# Tuning a minibinder against a tetratricopeptide repeat protein

The target is a tetratricopeptide repeat protein from Cyanophyceae.

Target sequence: MHCLAIIYANQGDVEKAIAFYQQSLELKEKIGDVQGKTATFAMLGQLLAAQGDFDQALNYLQQSLKILQHLRSPDAEIVKEIIAEVEQMDGDRKFARGI

Starting binder: MSSSEEELSEKQKELLLKILNNAEKLNFKSPEVEEKLKNSKDGKSRRKLIRFKLEKAKTVEEGLELLEELDKDYQEILSQ

Co-folded model of the target and the binder:
């Protein structure tokens, strides 16, 4: 999958972005911004997947999905699509390694 | 290694635009935010400008800063 190679050229910038969004997530939890938390979890998940950390990426994405499903929001379909893409990226990597 | 480290590849740009699109859909679809956006003179124009800048971004850092601007814009709308 191309996504890992796409971001590797500037890992320091991506790490800064992840740190910013973790701080943003802490604020949104503190103020009870449920909708903002779903977006932040999804952004963190996508950035971590681009860094190759598929386990943490899926952890954040599942937290976003859980919130959206509890709210019965149609936005859950957006996050399900993201999860499917990340799982495909992870499966492609495991296939190349496992075989 | 010269311009490839400093310049976004087409696939890097596609990934960042996808993240931007997903962030917009998740942040700005709530009825509360949509109502406050209608009252914001520059809200829609600011988001269009962020997207336009991302399409022209030349570095990963620049692209990621624009995603941060989107999150801050969301928080600004909520604080109105």
């Amino acid at each position: 999958m191309h996504c890992l190679a796409i971001i590797y050229a500037n890992q320091g910038d991506v790490e800064k972005a992840i740190a910013f969004y973790q701080q943003s997530l802490e604020l949104k939890e503190k103020i009870g911004d449920v909708q903002g938390k779903t977006a932040t979890f999804a952004m963190l998940g996508q950035l971590l997947a681009a860094q190759g950390d598929f386990d943490q990426a899926l952890n954040y994405l599942q937290q976003s999905l859980k919130i959206l499903q509890h709210l019965r929001s149609p936005d859950a379909e957006i996050v399900k699509e993201i999860i499917a893409e990340v799982e495909q990226m992870d499966g492609d990597r495991k296939f190349a390694r496992g075989i | 290694m010269s311009s490839s480290e400093e310049e976004l590849s087409e696939k890097q740009k596609e990934l960042l635009l996808k993240i931007l699109n997903n962030a917009e859909k998740l942040n700005f679809k709530s009825p509360e935010v949509e109502e406050k956006l209608k009252n914001s003179k520059d809200g829609k124009s600011r988001r269009k400008l962020i997207r336009f800048k991302l399409e022209k971004a030349k570095t990963v850092e620049e692209g990621l800063e624009l995603l941060e601007e989107l999150d801050k814009d969301y928080q600004e709308i909520l604080s109105q």

Every structure and binding outcome here is a computed prediction, not a measurement.

## Contacts on binder helices 1 and 4

Does the K11R/V60T/D71E/Y74P variant enhance predicted binding? In the starting binder, our first baseline, Lys11 touches target Ile6 and Val60 target Asn10. Asp71 meets target Tyr21, Ser24 and Lys28, and Tyr74 target Asp33 and Gly36.

Prediction: No, it reduces binding. No reliable pose emerges. Proline may disrupt helix 4, although its effect is not isolated.

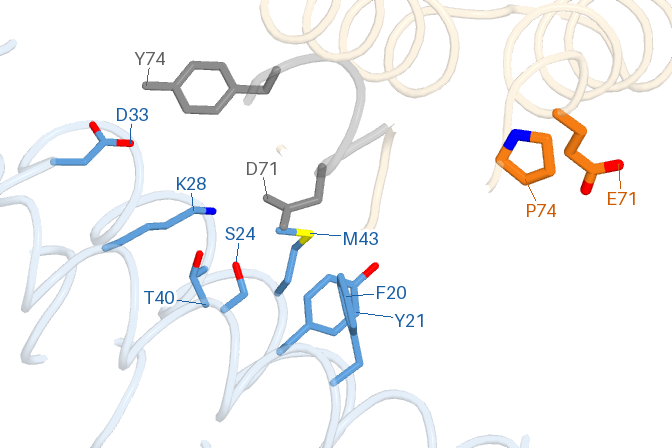
D71E and Y74P are overlaid on the earlier pose near target Ser24, Lys28 and Asp33, with old side chains gray, new ones orange and target residues blue. Here and below, any dashes link polar atoms that lie close in one sampled model; the text follows the consensus of the predictions, so the two can differ.

Is E6S/K11E/L15F/L70H expected to increase affinity? Binder Lys11 rests on target Ile6, and Leu15 grazes target Ile7 and Ala50. Binder Glu6 and Leu70 have no lasting contacts.

Prediction: No, a decrease is expected. The binder cannot be placed with confidence, so contacts offer no explanation.

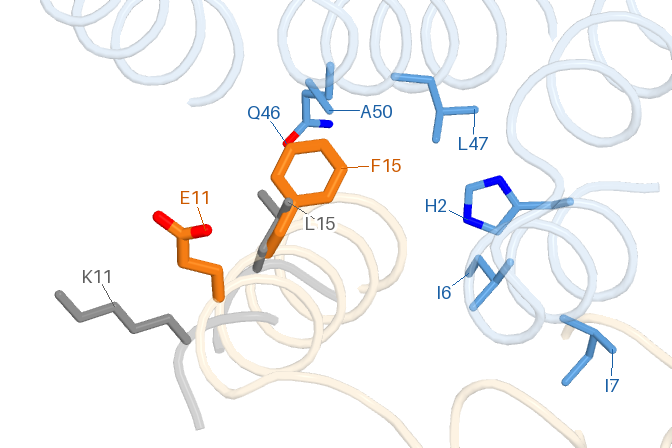
L15F and K11E are shown with target Ile6, Ile7 and Ala50.

Is the Q12S/E68I variant predicted to bind better or worse than the baseline? Binder Gln12 hydrogen-bonds to the backbone of target Ile6. Glu68 lies against target Phe20, its backbone bonding to target Tyr21.

Prediction: Far better, and this becomes the baseline. Ser12 loses its hydrogen bond but still touches Ile6. Ile68 keeps the backbone bond and nestles against target Ala17, Phe20 and Tyr21, while binder Ile19 and Leu67 gain contact with target Met43. This largely nonpolar patch probably suits isoleucine better than a carboxylate, though either mutation may contribute.

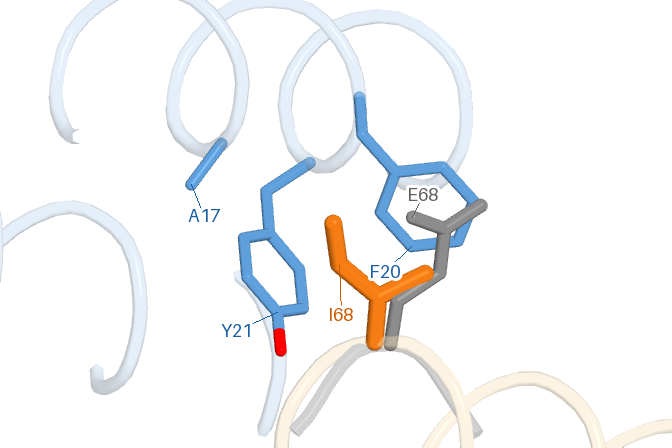
E68I is shown with target Ala17, Phe20 and Tyr21.

How does N22Y/L26F alter modelled recognition of the target? Binder Asn22 hydrogen-bonds to target Gln46 and touches Ile78 and Ile82. Binder Leu26 sits among target Ala39, Asp75, Ile78 and Val79.

Prediction: Recognition worsens sharply. No dependable pose is found; the aromatic rings may be too large for these helix 1 sites.

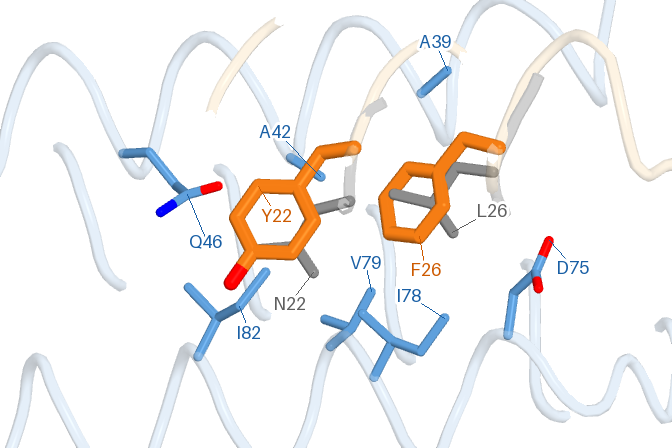
N22Y and L26F are shown with target Ala39, Gln46 and Ile78.

Does computed binding get worse or better with E5S/Q75V? Binder Glu5, in a loop, has no regular partner. Gln75, on helix 4, hydrogen-bonds to target Ser24 and touches Lys28.

Prediction: Better, most likely, and both mutations are kept. Ser5 stays free, Val75 meets target Leu27, and binder Leu15 settles against target Ile7. The added hydrophobic contact plausibly outweighs the lost hydrogen bond.

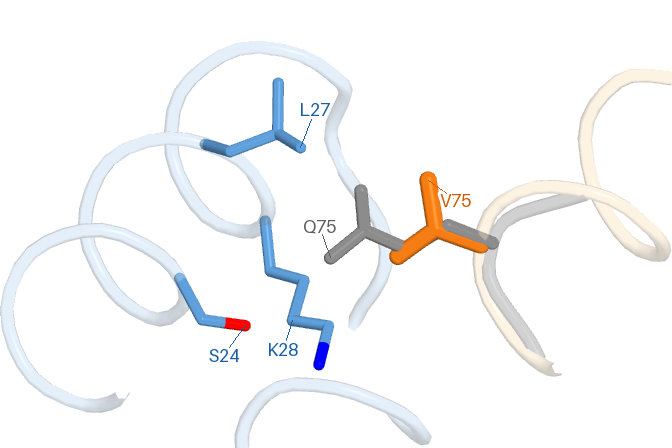
Q75V is shown with target Ser24, Leu27 and Lys28.

## Around target Gln46

Does the N22Q/S40F variant enhance predicted binding? Binder Asn22 bonds to target Gln46 and touches Ile82; the binder's loop residue Ser40 has no persistent contact.

Prediction: No, it reduces binding. Gln22 keeps both partners and also touches target Ile78, while Phe40 finds none. The contacts do not explain the drop.

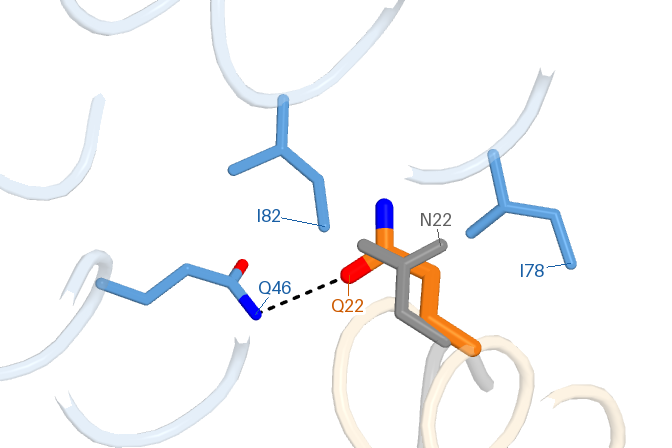
N22Q is shown with target Gln46, Ile78 and Ile82.

Is L15Y/I19A/N27Q/S30T expected to increase affinity? On binder helix 1, Leu15 touches target Ile7, Ile19 meets target Met43 and Gln46, and Asn27 skims target Gly36 and Ala39. Loop residue Ser30 touches target Gln35.

Prediction: Yes, an increase is expected, and all four join the baseline. Tyr15 hydrogen-bonds to the backbone of target Gln46 and lies against Gln46, Ala50 and Met89. Ala19 retains target Met43, Gln27 meets target Ala39, and Thr30 retains target Gln35. Tyrosine offers both a ring and a hydroxyl, and the smaller alanine may make room for it.

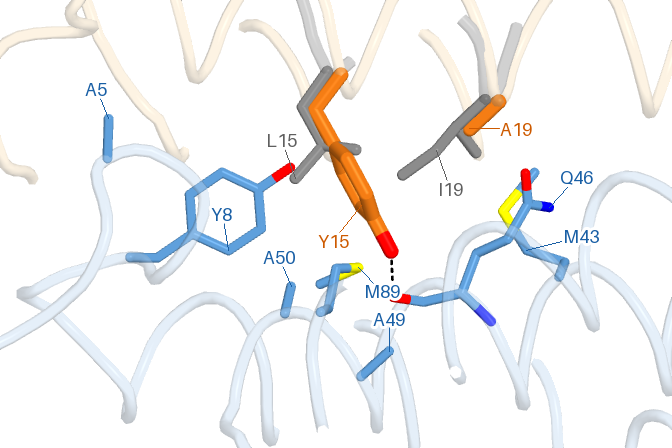
L15Y and I19A are shown with target Met43, Gln46, Ala50 and Met89.

## The binder's loops and helix faces

Is the E6S/E61K variant expected to bind better or worse than the baseline? Binder Glu6 touches target Ala9, and Glu61 sits near the similarly charged target Asp13.

Prediction: Neither, it is about the same, so the baseline stays. Ser6 brushes target Asn10, and Lys61 touches Asp13 without a salt bridge. The like charges may have cost little.

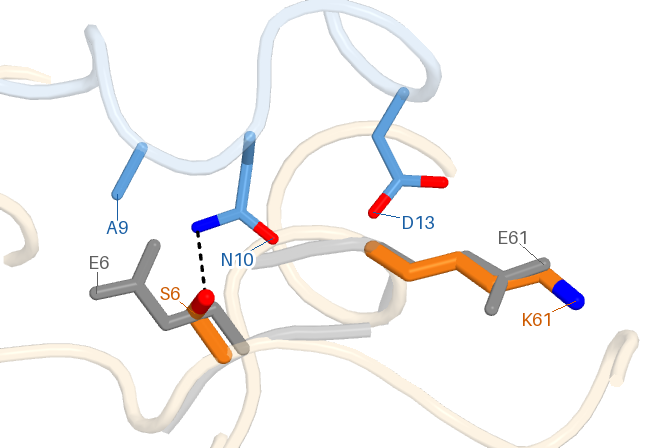
E6S and E61K are shown with target Ala9, Asn10 and Asp13.

How does S12W/A23K/K25Y/T30N alter modelled recognition? Binder Ser12 and Ala23 graze target Ala5 and Met43, respectively. Lys25 rests on target Ile78, and Thr30 on target Gln35.

Prediction: Recognition worsens greatly. The binder shifts, and of the new residues only Asn30 holds a contact. Binder Tyr15 loses its hydrogen bond. Extra bulk, or a charge near Met43, may displace helix 1.

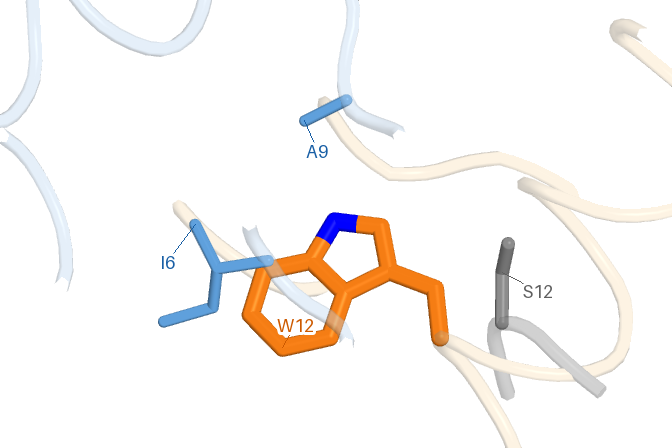
S12W is shown near target Ile6 and Ala9, with the old binder overlaid on the new pose.

Does computed binding get worse or better with T30H/I68Y? Binder Thr30 touches target Gln35, and Ile68 covers target Ala17, Phe20 and Tyr21.

Prediction: Much worse, most likely. In an altered pose, His30 hydrogen-bonds to target Asp33, but Tyr68 retains only Phe20 and binder Tyr15 loses its bond. Tyrosine may be too bulky for the site isoleucine fills.

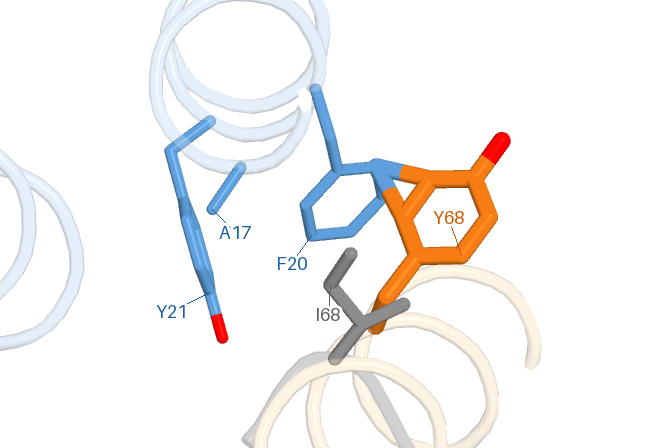
I68Y is shown with target Ala17, Phe20 and Tyr21.

Does the E6M/L67Y variant enhance predicted binding? Binder Glu6 touches target Ala9. Leu67 meets target Met43, its backbone bonding to target Tyr21.

Prediction: No, it greatly reduces binding. The binder moves and Met6 has no stable partner. Tyr67 keeps Met43 but loses the backbone bond, and binder Ala19 leaves Met43. Since a variant with E6S is tolerated, crowding by Tyr67 seems the likelier cause.

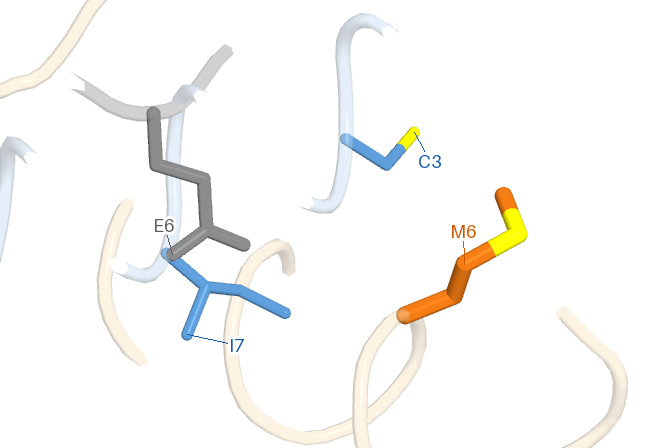
E6M is shown near target Cys3 and Ile7, with the old binder overlaid on the new pose.

Is S5K/K25M expected to increase affinity? Binder Ser5 lightly contacts target Asn10 and Asp13, while Lys25 rests on target Ile78.

Prediction: No, a large decrease is expected. Lys5 brushes Asn10 and Met25 keeps Ile78, but the pose changes. The binder's N-terminal stretch gains backbone bonds to target Ala9, Gln11 and Gly12, apparently too little to offset binder Tyr15 losing its bond and Ala19 leaving target Met43.

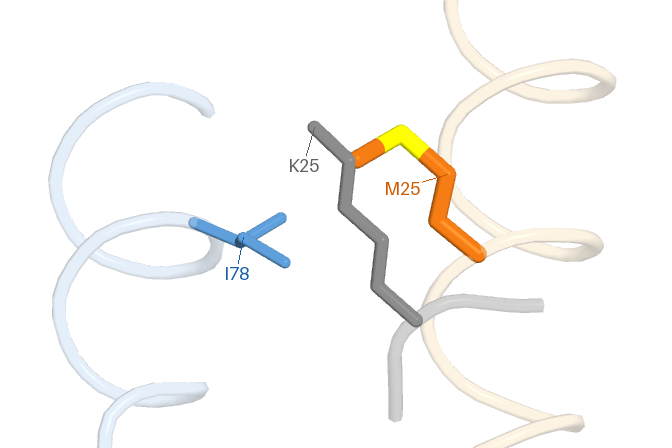
K25M is shown with target Ile78.

## The salt bridges and the packing along helix 4

Is the D71M/Y74L variant predicted to bind better or worse than the baseline? Binder Asp71 forms a salt bridge with target Lys28 and a hydrogen bond with target Ser24. Tyr74 hydrogen-bonds to target Asp33.

Prediction: Far worse. No trustworthy pose results, perhaps because neither nonpolar side chain can supply those bonds.

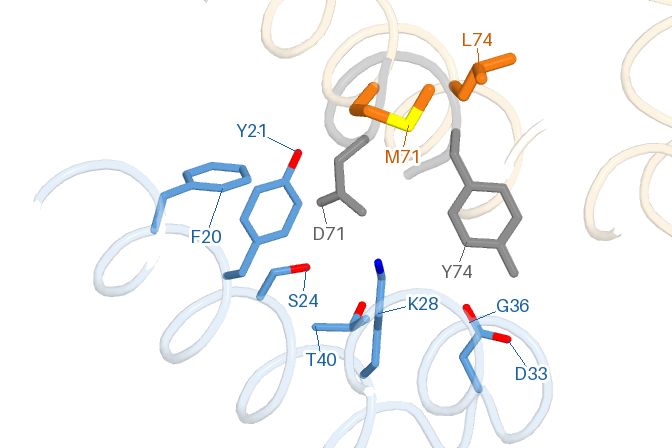
D71M and Y74L are overlaid on the earlier pose near target Ser24, Lys28 and Asp33.

How does K18Q/K25Q/E61T/K72L alter modelled recognition? Binder Lys18 forms a salt bridge with target Glu85. Lys25 touches target Ile78, Glu61 lies near target Asp13, and Lys72 touches target Phe20.

Prediction: Recognition is essentially unchanged, and the baseline stays. Gln18 loses the bridge, Thr61 hydrogen-bonds to Asp13, and Gln25 and Leu72 keep the old partners. Either these positions are tolerant, or gains and losses cancel.

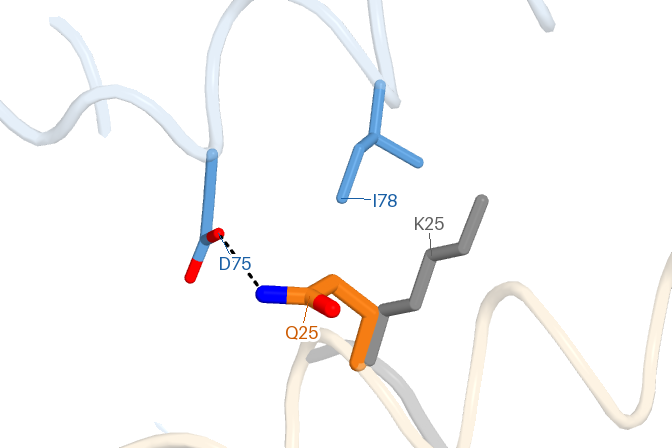
K25Q is shown with target Asp75 and Ile78.

Does computed binding get worse or better with L64F/L67F? Binder Leu64 lies against target Asp13, Val14 and Ala17, while Leu67 engages target Tyr21 and Met43.

Prediction: Much worse, most likely. The binder is repositioned, with Phe64 meeting target Ala17, Met43 and Leu47, and Phe67 merely grazing Tyr21. Binder Ile68 loses Ala17 and its backbone bond. The rings probably overfill this surface.

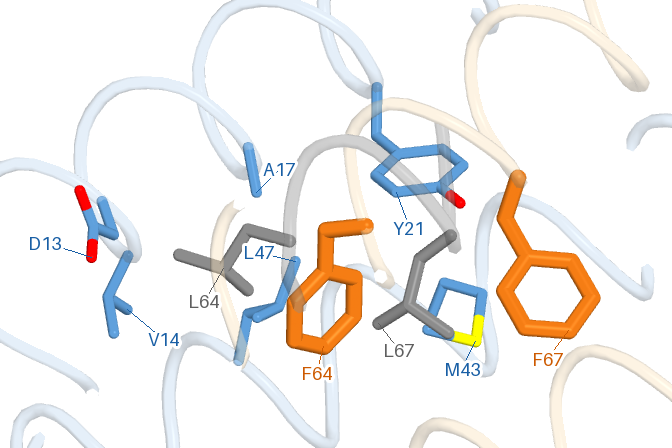
L64F and L67F are shown with target Ala17, Tyr21, Met43 and Leu47.

Does the S3A/S4D/K18E/Y74F variant enhance predicted binding? Binder Ser3 is free, Ser4 skims target Asn10, and Lys18 pairs with target Glu85. Tyr74 bonds to target Asp33 and touches Lys28 and Gly36.

Prediction: No, it greatly reduces binding. Glu18 only brushes target Met1, and the other new residues hold no contact. The charge reversal and the missing tyrosine hydroxyl could both matter.

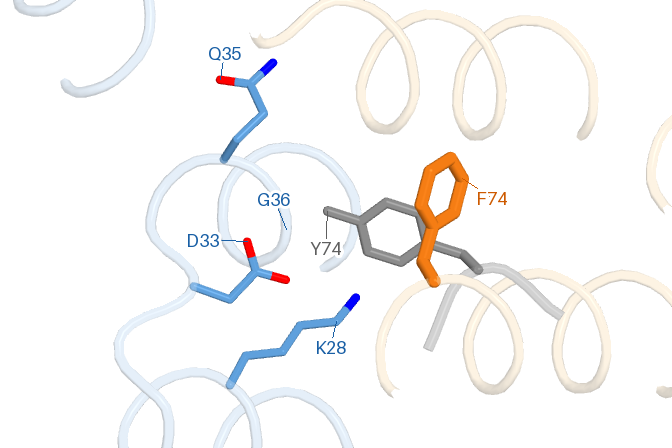
Y74F is shown with target Lys28, Asp33 and Gly36.

## The whole interface

The best design carries E5S, Q12S, L15Y, I19A, N27Q, S30T, E68I and Q75V. Its interface is confidently modelled, and it is predicted to bind far better than the starting binder.

Final binder: MSSSSEELSEKSKEYLLKALNNAEKLQFKTPEVEEKLKNSKDGKSRRKLIRFKLEKAKTVEEGLELLIELDKDYVEILSQ

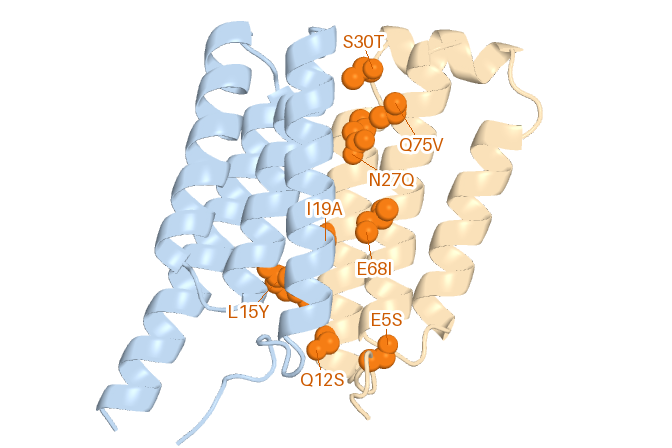
The final complex shows the target in pale blue, the binder in pale orange and the changed side chains as orange spheres.

On binder helix 4, the predictions favor aliphatic Leu64, Leu67 and Ile68 against target Ala17, Phe20, Tyr21 and Met43, with Val75 on target Leu27. Binder Asp71 and Tyr74 supply polar partners for target Ser24, Lys28 and Asp33.

On helix 1, they favor Tyr15 and Asn22 bonding to target Gln46, small Ala19 beside target Met43, and Leu26 against target Ala39, Ile78 and Val79.

They disfavor aromatic rings at binder positions 22, 26, 64, 67 and 68, an acid at 18, and replacing Asp71 or Tyr74. Because every variant combines mutations, each single-position preference remains an inference.